The target was the glycine cleavage system transcriptional activator from Enterobacterales.

Target sequence: MRPPRLPPLGALRAFHAVARHRSFKQAAEALGVSATAVSHQIKLLESVLECRVCERSAQGVSLTADGEILYAATQRAFSALEQAVVQIAHARQPPSLTVTTTSNFLTPLAGAAAADFTARFPAIDLRLHTSVERVDLHLGTVDAAIRYRETPEPDLYCTLAV

Starting minibinder sequence: SNTVIAKLEIVPPGMPGGGPLVEWRIDIMPELAARLSEREKEALADQFAEDLARVLRREMSIEEFVRKYEDKVNSEALFAARIIESLGDKLRQ

Predicted starting complex, target first:
Amino acid sequence: MRPPRLPPLGALRAFHAVARHRSFKQAAEALGVSATAVSHQIKLLESVLECRVCERSAQGVSLTADGEILYAATQRAFSALEQAVVQIAHARQPPSLTVTTTSNFLTPLAGAAAADFTARFPAIDLRLHTSVERVDLHLGTVDAAIRYRETPEPDLYCTLAV
Amino acid sequence: SNTVIAKLEIVPPGMPGGGPLVEWRIDIMPELAARLSEREKEALADQFAEDLARVLRREMSIEEFVRKYEDKVNSEALFAARIIESLGDKLRQ
Repeated sequence: MRPPRLPPLGALRAFHAVARHRSFKQAAEALGVSATAVSHQIKLLESVLECRVCERSAQGVSLTADGEILYAATQRAFSALEQAVVQIAHARQPPSLTVTTTSNFLTPLAGAAAADFTARFPAIDLRLHTSVERVDLHLGTVDAAIRYRETPEPDLYCTLAV
Repeated sequence: SNTVIAKLEIVPPGMPGGGPLVEWRIDIMPELAARLSEREKEALADQFAEDLARVLRREMSIEEFVRKYEDKVNSEALFAARIIESLGDKLRQ
């Protein structure tokens, strides 16, 4: 027996967007196409599958039972593909590590600490610099920060003497 | 989110009071983060900092530290820990 063929990937992508947003308009915006193009792709998908996957009503867009099955599968499949694309892109750019510090740590540590690190990890682009402004590490632009504090910070959760 | 901030104050022996504060970004691996509450994610950051303090006190090797966390956190966090370990060595001198 021949295995069933997948529906066109463009139709699966359009369905995934409609299912995620529960809206043809928002799916079209996310895909950068017209709502008519999205509707065409859903009709193509349903023609290939010989079943309905979406229903429209006055209350919006819902999934059929078959649509729920397909949506769960597309979530796993497209997540795996996105992860692979990120891995491929990451391998084509050198990894970097950004550390910001105060000026009084830059000179004594940039010589010995940076030299040891670079000798052990020559493929990593180590970036050391100073900043007078406090950096929000949640932004992802800086991996580590070394600074002085003059007063205790109320939300410190680990302060250890070495 | 899957990002937590670990914090460690380094105080050289014989000099109590405010030494440098080191903060670093930790991105918890998505599969692990999905199993953790926000409190448990913060506890992981605390454990990471305490274990790095053990490395700085030579109670744990940096290689044991990396092995413990390599499947839990992003590689940038582990590389930052190696730079902080080198900082600790210089602060003892």

All structures and binding effects described here were computed, and none was measured.

Trial 1 introduced E23M and I84R into the starting design. Glu23, on the binder's second strand, had formed salt bridges with target Arg134 and Arg147, touched Leu137 and paired its backbone with Ala145. Ile84, on the binder's fourth helix, had rested against target Ile146. The pair was predicted to weaken binding greatly, and the start remained the working design. The complex could not be modelled reliably. Placing a charged arginine against a hydrophobic residue was a plausible cause, but the two mutations were not tested separately.

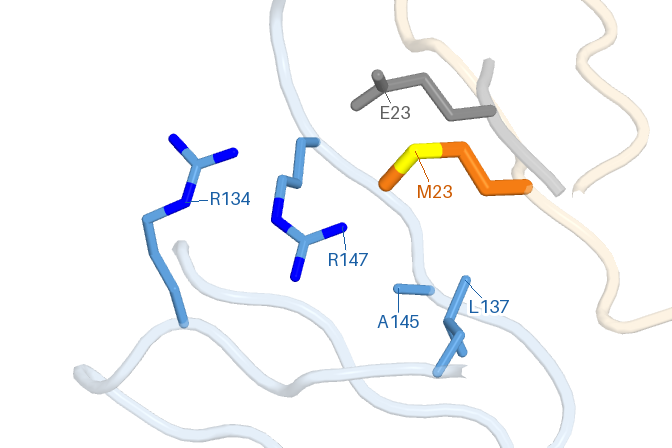
E23M, with the old side chain in gray, the new one in orange and target Arg134, Leu137, Ala145 and Arg147 in blue. Each close-up shows one of several predicted models, with close polar atoms joined by dashes; the description keeps to bonds found in a majority of the models.

Trial 2 made P20L on the second strand, where proline had touched target Phe105. This was predicted to strengthen binding and entered the working design. Leu20 lay against target Leu106 and Tyr148, binder Met15 also reached Tyr148, and contacts with target Val162 were lost. Leucine probably suited this nonpolar patch through its longer reach, and its backbone is more compatible with a strand.

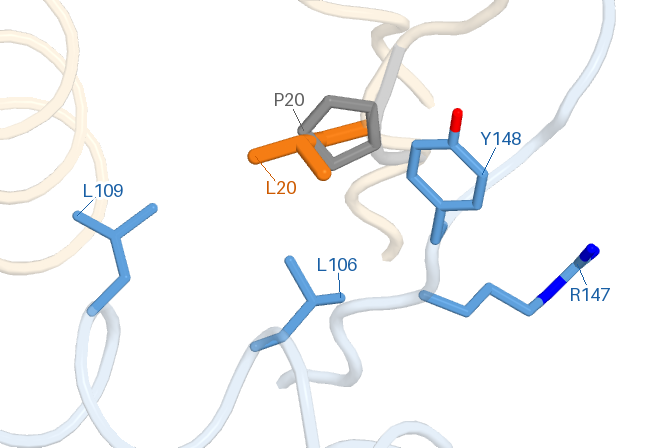
P20L near target Leu106, Leu109, Arg147 and Tyr148, with the old binder laid onto the new pose.

Trial 3 combined E50V on the second helix with L87M on the fourth, at positions that had touched target Leu156 and Leu109, respectively. Predicted binding was essentially unchanged, and neither mutation was kept. Val50 met target Tyr157 instead, while Met87 retained Leu109 and added target Ile146. Leucine may already have supplied enough hydrophobic surface at position 87.

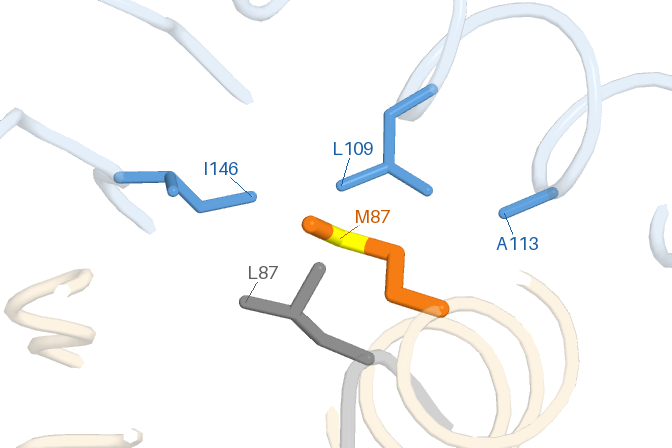
L87M beside target Leu109, Ala113 and Ile146.

Trial 4 paired P13T, at a loop position contacting target Leu160, with A53P, at a second-helix position contacting target Cys158. By the model, the variant was about as likely to bind, and it was set aside. Thr13 hydrogen-bonded to the backbone of target Val162, and Pro53 touched both Cys158 and Leu160. Proline's tendency to strain helices may have offset these additions.

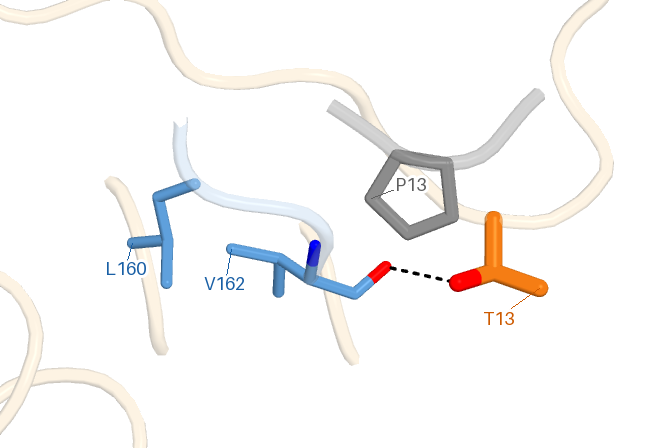
P13T with target Leu160 and Val162.

Trial 5 tested T3M on the first strand, where threonine had only grazed target His138. No appreciable effect on binding was predicted, so Thr3 stayed. Methionine made fuller contact with the histidine, apparently at a spot that contributed little.

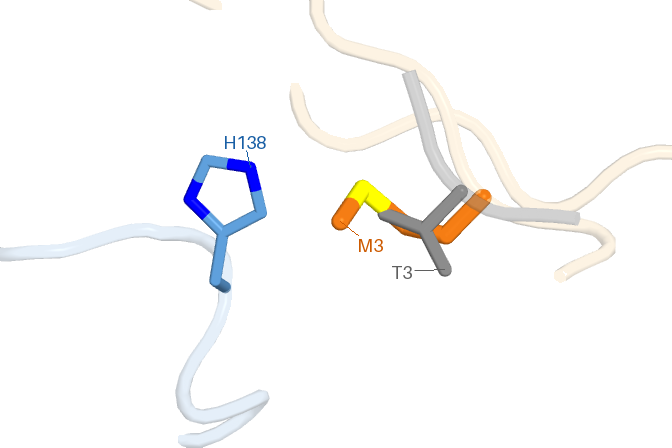
T3M next to target His138.

Trial 6 made E23D and E31G. In the working design, Glu23 had touched target Leu137, paired with the Ala145 backbone and formed a salt bridge with Arg147. Binder Glu31, on the first helix, had no persistent target contact. Computed binding remained similar, and the pair was dropped. The shorter Asp23 lost the salt bridge but kept the other interactions, suggesting that the bridge was dispensable.

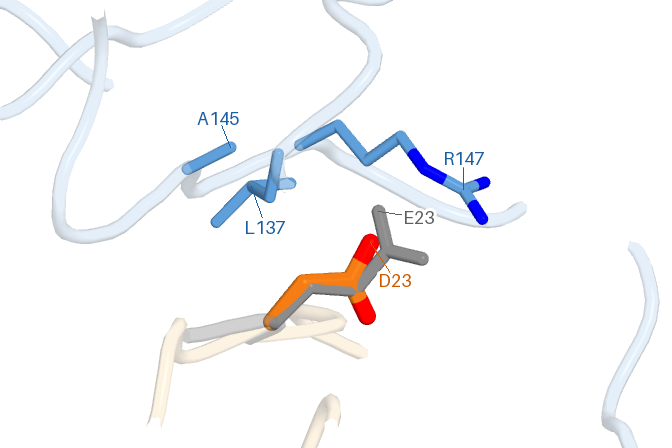
E23D among target Leu137, Ala145 and Arg147.

Trial 7 introduced E9W and I83F. Glu9, on the binder's first strand, had touched target Pro152 and Tyr157 and hydrogen-bonded to the backbones of Glu153, Leu156 and Cys158. Ile83, on the fourth helix, had contacted target Leu97, Phe117 and Leu126. Together the mutations were predicted to boost binding, and both were carried forward. Trp9 lay against target Arg149, Thr151, Pro152 and Leu156 and kept the backbone bond to Cys158. Phe83 retained the isoleucine's partners and reached target Val99, Ala113 and Ala114. The indole probably offered a broad face to the target loop while the phenyl ring filled a hydrophobic pocket, although their separate contributions were unresolved.

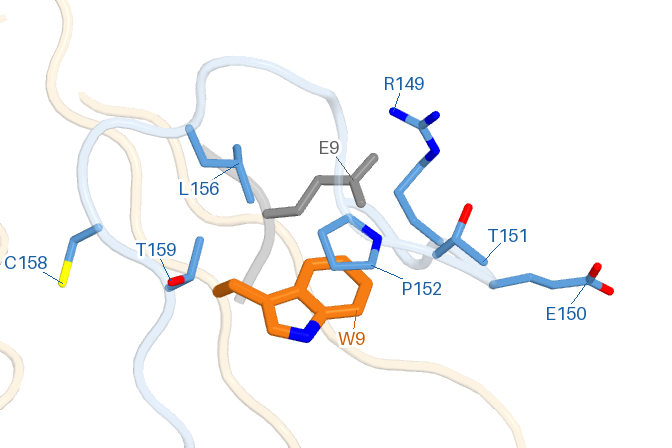
E9W with nearby target residues, including Arg149, Thr151, Pro152, Leu156 and Cys158.

Trial 8 tested R57K on the second helix, where arginine had brushed target Leu160. The mutation left predicted binding about where it was and was not retained. Lysine preserved the charge and only skimmed target Thr159 and Leu160, consistent with a peripheral position.

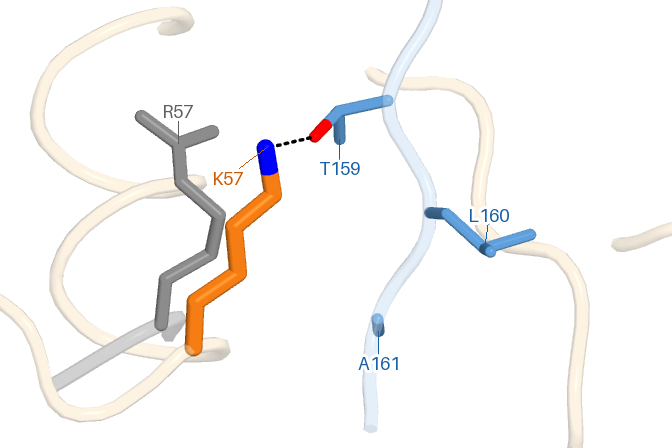
R57K near target Thr159, Leu160 and Ala161.

Trial 9 combined V11P with E31D. Binder Val11, on the first strand, had rested on target Ala161, whereas binder Glu31 lacked a stable target partner. The model found binding neither more nor less likely, and the working design stood. Pro11 made only glancing contact with target Leu160, and Asp31 remained uninvolved, so the Ala161 contact seemed to matter little.

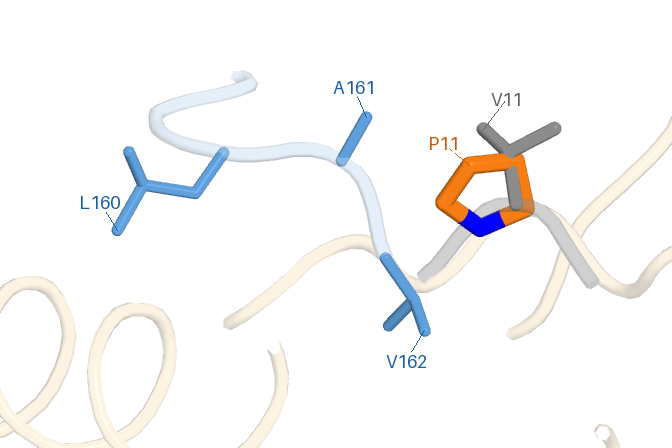
V11P alongside target Leu160, Ala161 and Val162.

Trial 10 made T3S at a threonine that, in the working design, now lay against target His138. Expected binding hardly moved, and the mutation was left out. The smaller serine nearly lost that contact, while binder Arg25 exchanged hydrogen bonds to the target's Leu137 and His138 backbones for a salt bridge with Asp143. Together with T3M, this suggested that size mattered little at position 3.

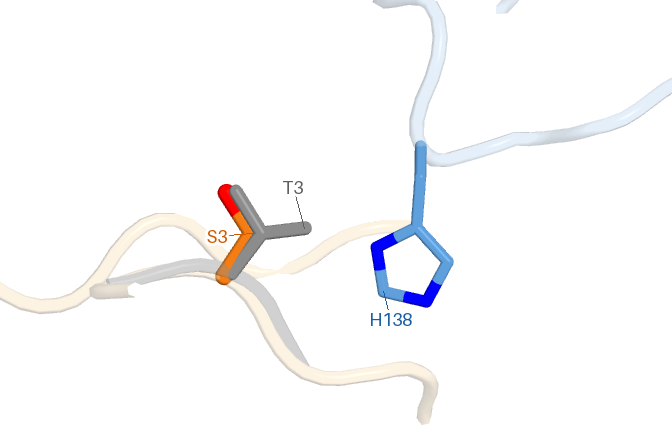
T3S beside target His138.

Trial 11 introduced M15F and F83V. Met15, in a binder loop, had touched target Phe105 and Tyr148, and Phe83 had occupied the pocket lined by target Leu97, Val99, Ala113, Ala114, Phe117 and Leu126. The combination was predicted to diminish binding and was discarded. Phe15 kept only Tyr148, Val83 kept only Phe117 and Leu126, and binder Ser86 lost its hold on target Asp116. An underfilled pocket was a likely explanation, though the loop mutation may also have contributed.

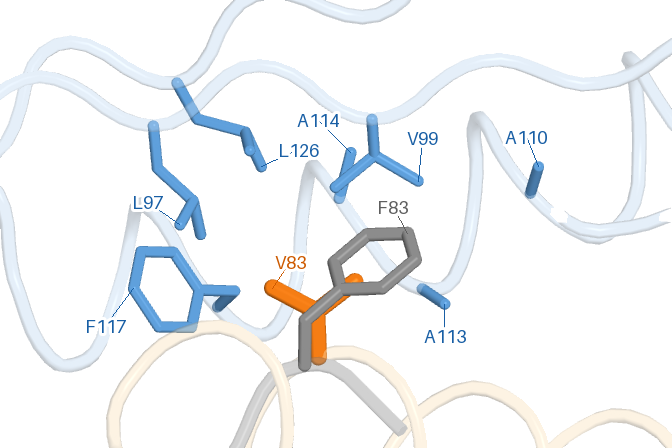
F83V among target Leu97, Val99, Ala110, Ala113, Ala114, Phe117 and Leu126.

Trial 12 changed neighbors on the fourth helix with F79N and A80L. Phe79 had contacted target Pro95, Leu97 and Ile124, and Ala80 had scarcely reached target Leu97 and Ala144. The prediction showed no clear shift in binding, and neither was adopted. Asn79 still touched Leu97 and Ile124 and hydrogen-bonded to the backbone of target Ser96, while Leu80 settled against Ala144. These interactions may have compensated for the missing ring.

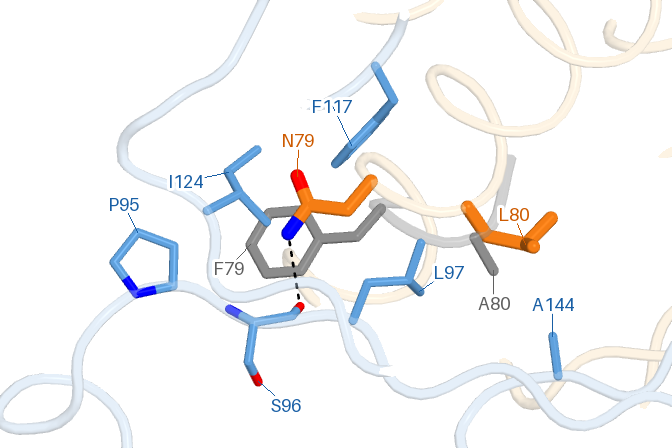
F79N and A80L with target Pro95, Ser96, Leu97, Phe117, Ile124 and Ala144.

Trial 13 paired W24I with S86L. Trp24, on the binder's second strand, had leaned on target Ala144. Ser86, on the fourth helix, had touched target Ala113 and Asp116 and hydrogen-bonded to Asp116 and Arg120. By the model, this variant was more likely to bind, and it became the working design. Ile24 made only light contact with target Leu137, Asp143 and Ala144, while Leu86 sat against target Asp116 and Phe117. Extending the helix's hydrophobic face onto Phe117 may have outweighed the lost hydrogen bonds, but neither mutation could be credited alone.

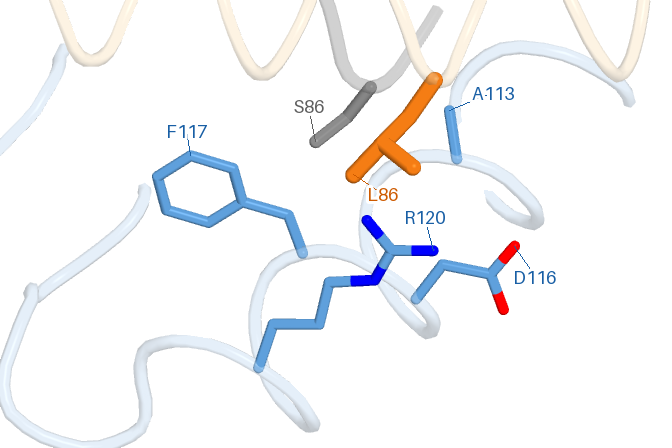
S86L near target Ala113, Asp116, Phe117 and Arg120.

Trial 14 tested F79Y, at a ring then surrounded by target Leu97, Phe117, Phe121 and Ile124. Predicted binding held steady, and phenylalanine was retained. Tyrosine touched the same residues, and its hydroxyl apparently found no useful partner.

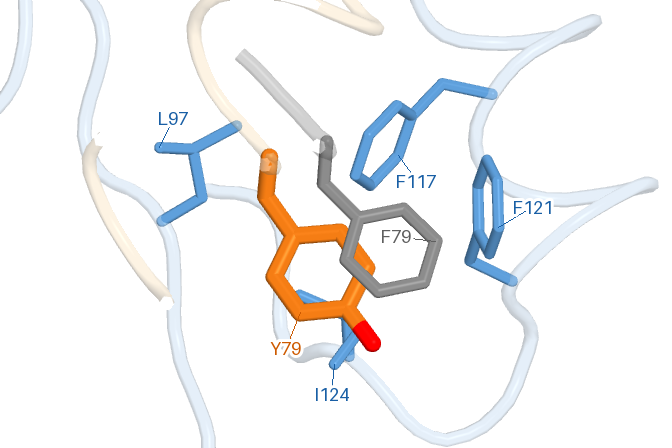
F79Y among target Leu97, Phe117, Phe121 and Ile124.

Trial 15 made L21I on the second strand and R82L on the fourth helix. Leu21 had paired its backbone with target Arg147, and Arg82 had touched target Phe121. The pair was predicted neither to strengthen nor to weaken binding appreciably and was not kept. Both interactions survived, and Ile21 also reached target Arg149. Presumably the backbone bond tolerated either side chain, and leucine could stand in for arginine's nonpolar stem.

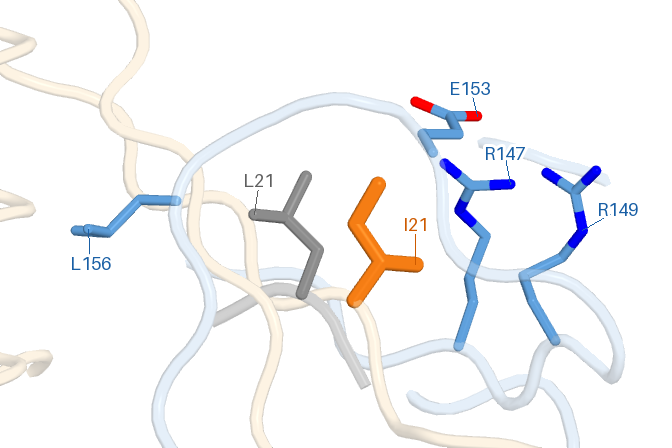
L21I with target Arg147, Arg149, Glu153 and Leu156.

Trial 16 combined F79Y with K90R. Phe79 had contacted target Leu97, Phe117, Phe121 and Ile124. Lys90, farther along the same binder helix, had touched target Leu109, Ala112 and Ala113 and formed a salt bridge with Asp116. Modelled binding was comparable, and the working design was unchanged. Tyr79 lost Phe121, and Arg90 kept only Ala112 and the salt bridge, suggesting that either positive side chain could serve.

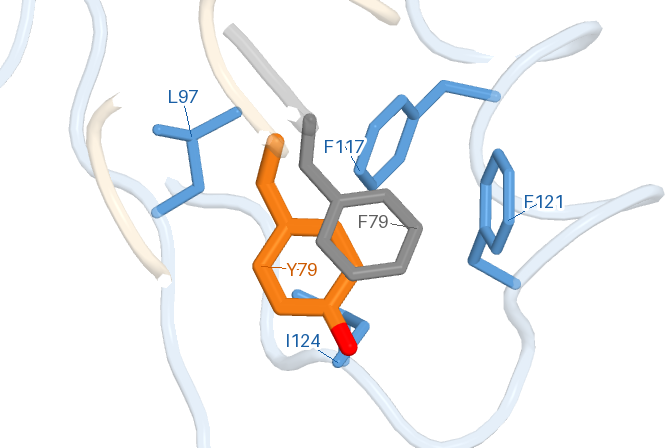
F79Y beside target Leu97, Phe117, Phe121 and Ile124.

The best design overall came from trial 13 and carried E9W, P20L, W24I, I83F and S86L. By the model, it was far more likely to bind than the start, and its interface was predicted with confidence.

Final sequence: SNTVIAKLWIVPPGMPGGGLLVEIRIDIMPELAARLSEREKEALADQFAEDLARVLRREMSIEEFVRKYEDKVNSEALFAARFIELLGDKLRQ

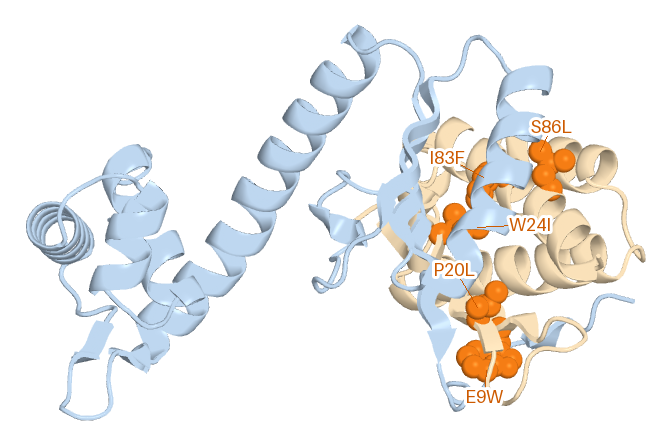
The final complex, with the target in pale blue, the binder in pale orange and side chains that differ from the start as orange spheres.

The predictions favored a binder that joined backbone pairing to hydrophobic packing. On its second strand, Gly19, Leu21, Glu23 and Arg25 paired with the backbones of target Arg149, Arg147, Ala145 and Asp143, respectively. Leucine was preferred to proline at position 20, against target Leu106, Ile146 and Tyr148, and this was the only gain traced to a single mutation. On the first strand, the favored designs placed a broad aromatic residue at position 9, against target Arg149, Thr151 and Pro152.

On the fourth helix, the predictions favored a large hydrophobic side chain at position 83, reaching target Val99, Ala114, Phe117 and Leu126. They also favored leucine at 86, beside target Phe117, in combination with isoleucine at 24 on the second strand. Binder Phe79, Ile84 and Leu87 completed the nonpolar face, and lysine or arginine at 90 met target Asp116. Positions 3, 31, 57 and 79 tolerated the substitutions tried. The changes to avoid, each inferred from a paired mutation, were a charge at 84 facing target Ile146, tested with E23M, and a small side chain in the pocket at 83, tested with M15F.